Binder design against a dienelactone hydrolase domain-containing protein

The target is a dienelactone hydrolase domain-containing protein from Pseudomonadota.

Target sequence: MGGGIALSIAGTYPDRILAVASFHGGNLATDADTSPHLLAPLIKARAYVAGADRDDYYSPQMAKRLEKALLEAGVDHRCEIYAEALHGFAVADFQEFNEEAAERHWRELFDLLDTTLIR

Starting minibinder: DLAHRVNPVVLPRERDGRLVVIVLPGTADIEETVRPLRDYLRERGLDVRVRAPSRPLTDAEAFRFIARIARQ

Co-folded model of the target and the binder:
């Protein structure tokens, strides 16, 4: 899914990517050999990962698996779960749109940009 | 399908030294996703280019879109 692409790109082009963010992304830490979390040792970018509270594609166990991989690899990261948010929470046209979660996702994205671009 | 319900953001550096923020909108209304980011960067006076596709992309298309920019 789209969030997995952000992490995969960060691991594939570590010298070109300064930061990545994933919002309600899925399948970030699976048993597949192509799982994005397996690229964590290559990631030099700062990573912010926000998952939905109820997401069939990103369980609490998967979120812990991803964060463990990032921590062990020494990635500058923050992983969060947005309480009561559903998959699609930031997309205004979706039934799953959650105004509080969407506002939080913009705030966190802008904070990531501030800390990355102004450093 | 529903894979485009995510809004990943990637900050690559182009070869000319300029910074780029890539955002992959989850809907056909690209401007709803891009405008807040563009306004934020303008308000901060940051010389950062925003790049987004003109439509939601599949995973394979998204990887190629970002990779092309990252390799520049």
């Amino acid at each position: 899914m789209g969030g997995g692409i952000a992490l995969s790109i960060a691991g594939t082009y570590p010298d070109r990517i300064l930061a990545v963010a994933s919002f309600h992304g899925g399948n970030l830490a699976t048993d597949a050999d192509t799982s994005p979390h397996l690229l964590a040792p290559l990631i030099k970018a700062r990573a912010y990962v926000a998952g939905a509270d109820r997401d069939d594609y990103y369980s609490p166990q998967m979120a812990k698996r991803l964060e463990k991989a990032l921590l062990e690899a020494g990635v500058d990261h923050r992983c969060e779960i947005y309480a009561e948010a559903l998959h699609g929470f930031a997309v205004a046209d979706f039934q799953e749109f959650n105004e509080e979660a969407a506002e939080r996702h913009w705030r966190e994205l802008f904070d990531l940009l501030d800390t990355t671009l102004i450093r | 399908d529903l894979a485009h319900r995510v809004n990943p953001v990637v900050l690559p550096r182009e070869r000319d030294g300029r910074l780029v923020v890539i955002v992959l909108p989850g809907t056909a209304d690209i401007e709803e996703t891009v405008r807040p980011l563009r306004d934020y960067l303008r308000e901060r006076g940051l010389d950062v280019r925003v790049r987004a596709p003109s439509r939601p992309l599949t995973d394979a298309e998204a990887f190629r879109f970002i990779a092309r920019i990252a390799r520049q």

All structures and outcomes here are computed predictions, and none has been measured in an experiment.

Q: Is predicted binding enhanced by the binder swaps N7I, V9E and L11S?

A: No, it is essentially unaltered, so the starting design stays. On the binder's first strand, Val9 and Leu11 pair with the target's backbone and rest against its Leu109 and Leu113, respectively. Their polar replacements lose these contacts as the binder shifts. The contacts do not explain why this is tolerated.

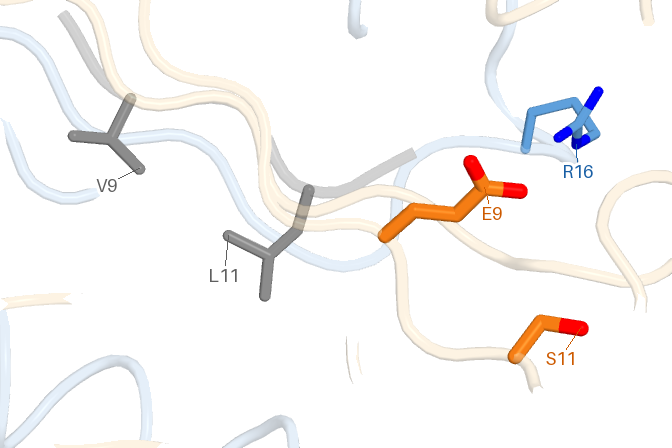
L11S and V9E near target Arg16, with the old binder overlaid on the new pose, old side chains gray, new ones orange and target residues blue. Only one of the repeated predictions is pictured each time, with dashes for its possible hydrogen bonds; the text counts only contacts that most of the models share.

Q: What is the predicted effect of E14Q, Y40L and A67V on binding?

A: Negative. Tyr40, on the binder's first helix, lies against target Phe110 and Leu113 and hydrogen-bonds to Asp114. Leucine, shorter and without a hydroxyl, keeps only the packing with Phe110. That is a plausible cause, though the other swaps may contribute.

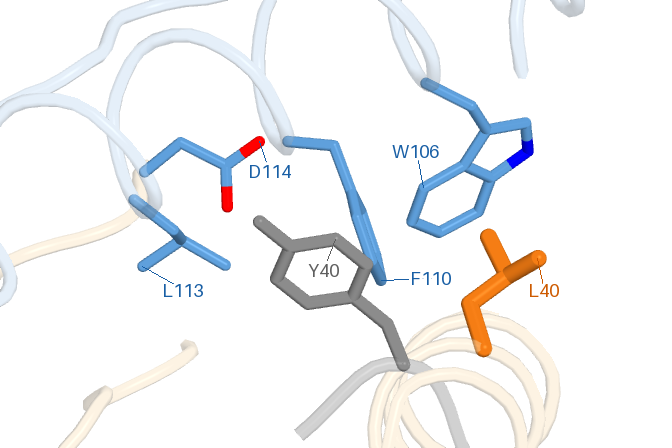
Y40L beside target Trp106, Phe110, Leu113 and Asp114.

Q: Do R15K, I66E and A70D give the target a stronger predicted partner than the best design so far?

A: No, a weaker one. Both new acids on the binder's second helix form salt bridges with target Arg16, but the binder moves and its Val9 stops pairing with target Ala21. Placing a charge against the target's nonpolar Ile9 may also be costly.

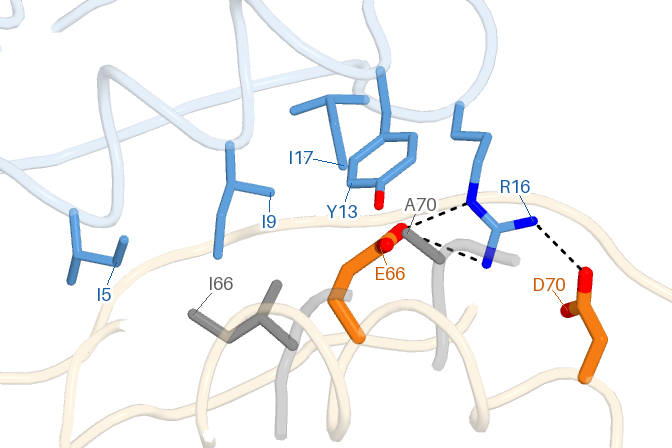
I66E and A70D with target Ile9, Tyr13 and Arg16.

Q: Is modelled binding enhanced in the variant with A62E and A70L?

A: No, it is about the same. On the binder's second helix, Glu62 reaches target Ile5, and Leu70 spreads across target Tyr13, Arg16 and Ile17. Binder Arg71 loses its hold on that tyrosine, so gains and losses may cancel.

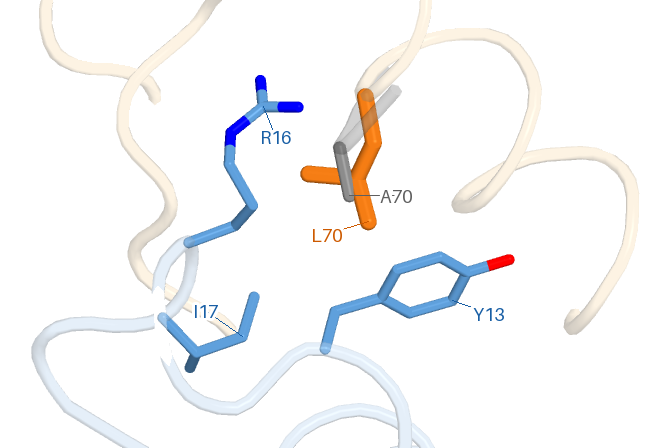
A70L beside target Tyr13, Arg16 and Ile17.

Q: What effect are R13E and R15L expected to have on binding?

A: A neutral one. Replacing Arg15 in a binder loop removes a positive charge from beside target Arg16, which should ease repulsion. However, binder position 13 loses its hydrogen bonds to that arginine, perhaps offsetting the relief.

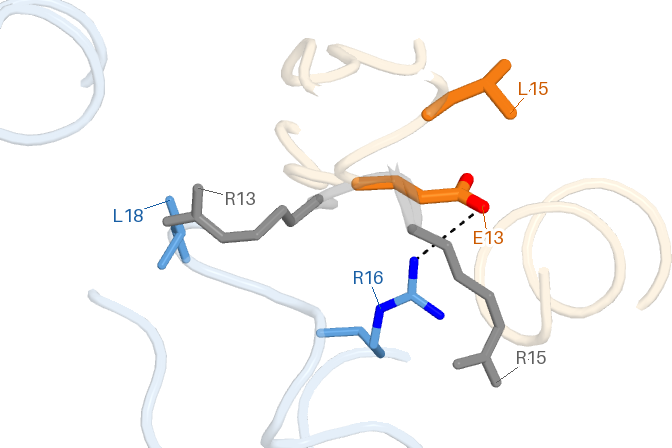
R13E and R15L near target Arg16 and Leu18.

Q: Do V9D and G26N make a stronger predicted partner?

A: No, a weaker one. Binder Asp9 loses valine's pairing with target Ala21 and its packing against Leu109. The pose shifts, and binder Leu11 comes unpaired too. Aspartate suits strands less well than the glutamate tolerated here earlier, which may matter. Binder position 26 only grazes target Phe94 either way.

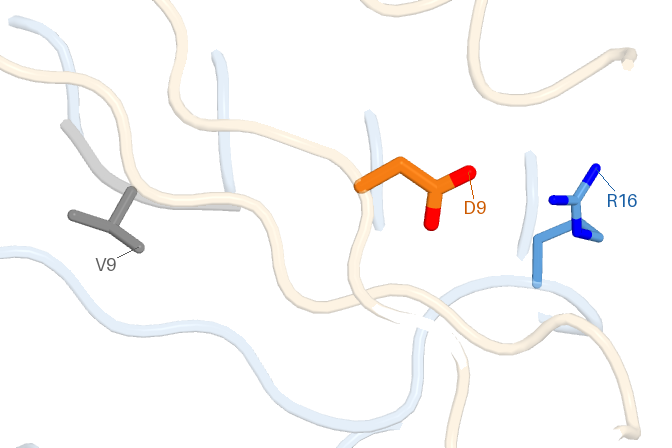
V9D near target Arg16, with the old binder overlaid on the new pose.

Q: Is predicted binding enhanced by R5Y, L24T and P36R?

A: Yes, enhanced, and this variant becomes the best design so far. On the binder's first helix, Arg36 keeps proline's contact with target Trp106 and adds a salt bridge to Glu103. Binder Thr33 now meets that tryptophan too, and removing proline may steady the helix. Binder Tyr5 and Thr24 make little or no contact, but their share cannot be separated out.

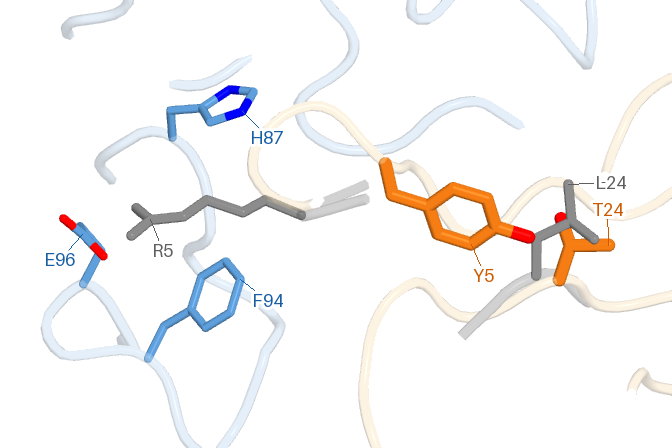
R5Y and L24T with target His87, Phe94 and Glu96.

Q: What is the computed effect of P12E, R35E and F63Y on binding?

A: Neutral, so these swaps are dropped. Glu12 on the binder's first strand gains a salt bridge to target Arg16. On the binder's second helix, Tyr63 keeps target Ile9 but trades Ser8 and Thr12 for Ile5. Binder position 35 makes no lasting contact before or after.

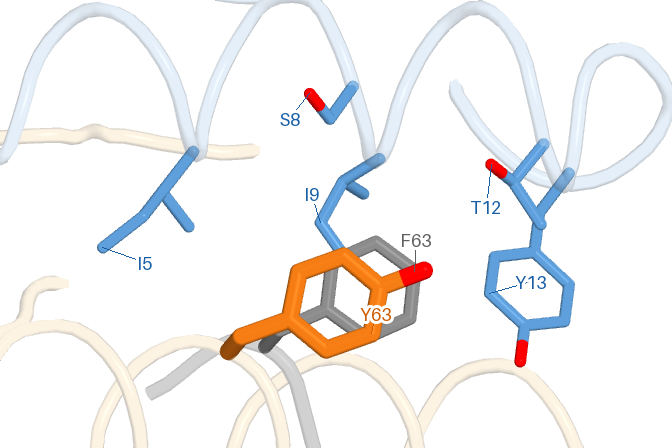
F63Y among target Ile5, Ser8, Ile9 and Thr12.

Q: Do D1L, A3S and A70F give the target a stronger predicted partner than the best design so far?

A: No, a weaker one. Binder Phe70 covers target Tyr13, Arg16 and Ile17 but lacks alanine's backbone hydrogen bond to that arginine, and the binder's first strand loses some packing. The ring may fit less easily than the leucine tolerated earlier. Leu1 and Ser3, in the binder's opening loop, make little or no contact, though they may still play a part.

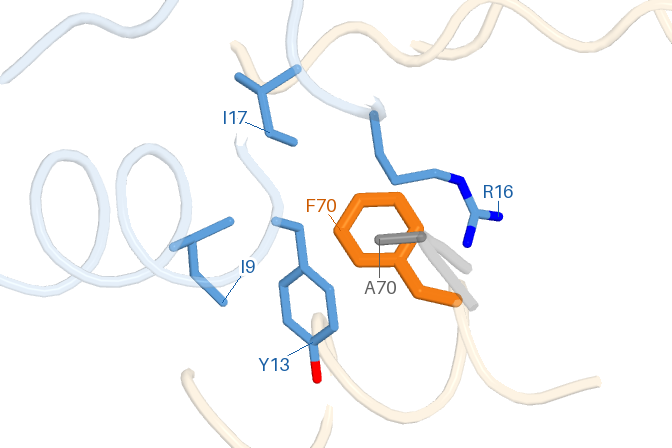
A70F beside target Tyr13, Arg16 and Ile17.

Q: Is modelled binding enhanced by P12E and R18K?

A: Yes, greatly enhanced, and both swaps are carried forward into the best design so far. Binder Glu12 forms a salt bridge with target Arg16, which proline only brushes. Lys18, on the binder's second strand, hydrogen-bonds to the backbone of target Asp15 and leans on Leu18, whereas arginine has no stable contact.

The binder also repositions, so that its second strand pairs with the target in place of its first, through binder Leu19, Val21 and Val23. This rearrangement may matter more than either side chain, since the same salt bridge brings no gain in the earlier variant with P12E. Neither swap is tested alone.

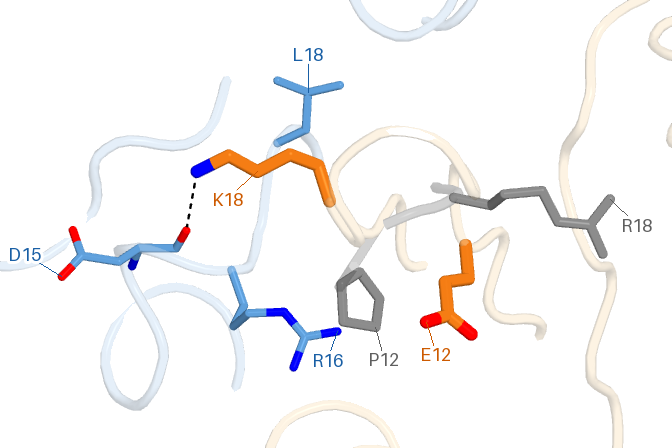
R18K and P12E near target Asp15, Arg16 and Leu18, with the old binder overlaid on the new pose.

Q: What is the predicted effect of F63I and A70W on binding?

A: Negative. Binder Phe63 spans target Ser8, Ile9 and Thr12, while isoleucine reaches only Ile5. Binder Trp70 still meets target Tyr13, but binder Ala67 and Arg71 no longer rest against it. Either swap could unseat the binder's second helix.

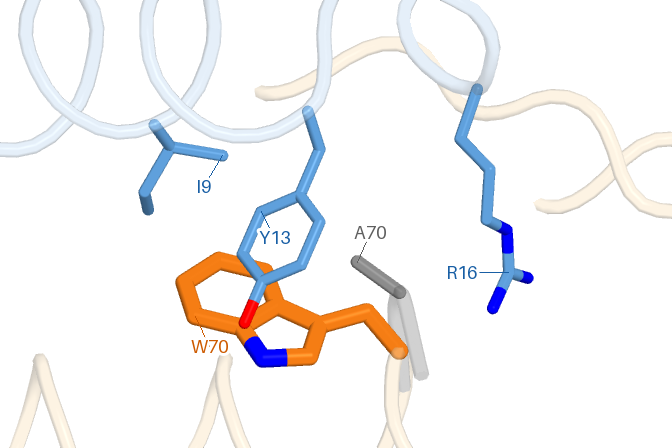
A70W with target Ile9, Tyr13 and Arg16.

Q: Do V20K and Y40W make a stronger predicted partner?

A: No, a weaker one. Lys20, on the binder's second strand, adds hydrogen bonds to target Thr116 but brings a charge to the nonpolar patch of Leu18, Ala19 and Leu117 that valine covers. Binder Trp40 loses tyrosine's hydrogen bonds to target Asp114, and the salt bridges from binder Glu12 and Arg44 disappear.

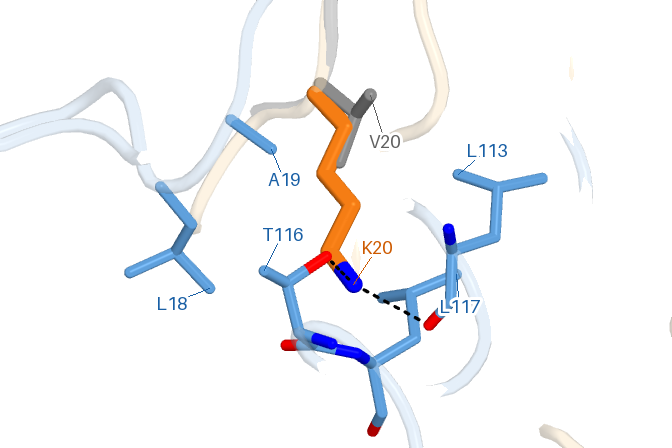
V20K among target Leu18, Ala19, Leu113, Thr116 and Leu117.

Q: Is computed binding enhanced by L11F, R13W and E32L?

A: No, diminished. Binder Phe11 loses leucine's contact with target Leu113. Binder Trp13 touches target Leu117 but gives up arginine's hydrogen bonds to the backbone there and at Arg119. These losses seem likelier causes than binder Leu32, which stays against target Trp106.

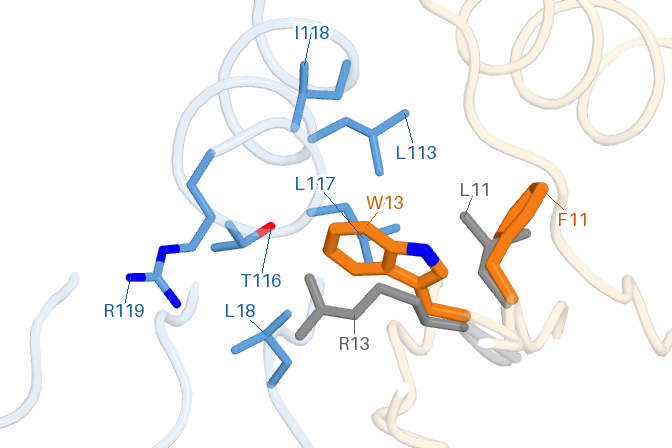
R13W and L11F near target Leu113, Leu117 and Arg119.

Q: What effect are K18W and Y40W expected to have on binding?

A: A neutral one. Binder Trp18 trades a hydrogen bond for broad packing along target Asp15 to Leu18. Binder Trp40 again lacks tyrosine's hydrogen bonds, and the salt bridges from binder Glu12 and Arg44 again vanish. The added packing may compensate, or V20K may account for the decline in the other variant with Y40W.

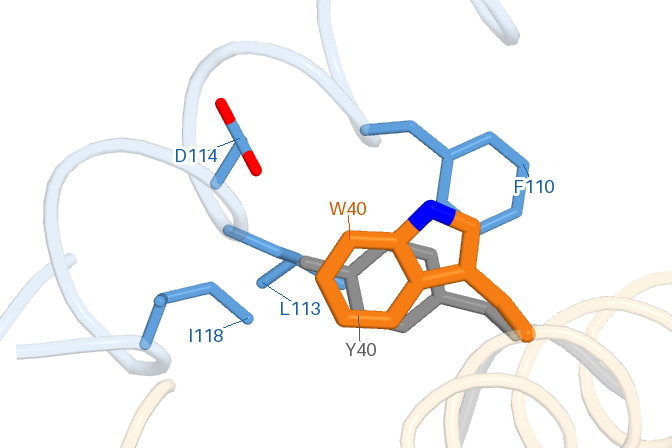
Y40W beside target Phe110, Leu113, Asp114 and Ile118.

Q: Do A3E, T33E and R36A give the target a stronger predicted partner?

A: No, an equivalent one. Binder positions 33 and 36 both remain against target Trp106, and binder Glu33 adds a hydrogen bond to target His105. Binder Arg36 has no salt bridge in this pose, perhaps explaining why alanine suffices.

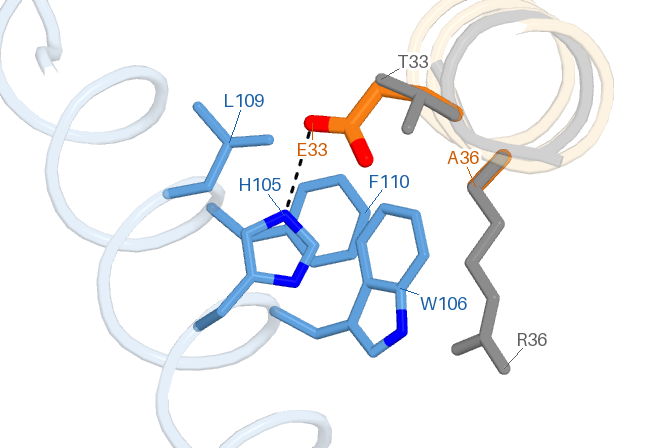
T33E and R36A near target His105 and Trp106.

Q: Is predicted binding enhanced by P25Q, R36F and A70D?

A: No, it is diminished. Gln25 on the binder's second strand loses proline's contact with target Phe23. Binder Asp70 leaves target Tyr13 and bridges to Arg16, while binder Glu12 loses its own bridge, suggesting that the acids compete. Binder Phe36 stays on target Trp106.

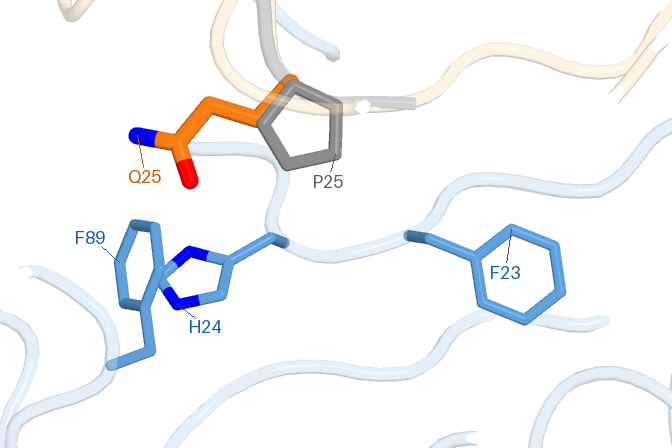
P25Q with target Phe23, His24 and Phe89.

The best design overall carries R5Y, P12E, R18K, L24T and P36R. It is predicted to bind far better than the start, with a confidently modelled interface.

Final sequence: DLAHYVNPVVLERERDGKLVVIVTPGTADIEETVRRLRDYLRERGLDVRVRAPSRPLTDAEAFRFIARIARQ

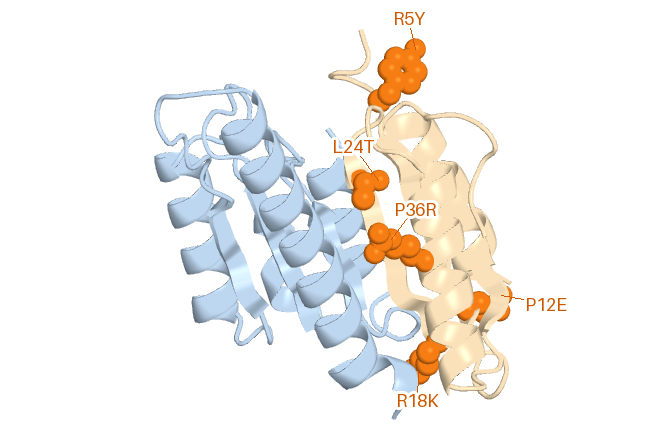
The final complex, with the target pale blue, the binder pale orange and the changed side chains as orange spheres.

The predictions favor a binder strand paired with the target's backbone from Arg16 to Phe23. Binder Leu19, Val21 and Val23 supply the pairing, while its nonpolar Val20, Ile22 and Pro25 cover target Leu18, Phe23, Leu109 and Leu117. Polar anchors sit nearby: binder Glu12 at target Arg16, binder Lys18 at target Asp15, and binder Arg13 at the target's C-terminal backbone.

On the binder's helices, the predictions favor Tyr40 for packing and hydrogen bonding, Arg44 opposite target Asp114, an aromatic ring at 63 over target Ile9, and alanine or leucine at 70 against target Tyr13. Binder positions 33 and 36 appear more forgiving. Although every swap comes with others, the predictions suggest avoiding aspartate or an aromatic ring at binder position 70, leucine at 40, and charges at the nonpolar positions 20 and 66.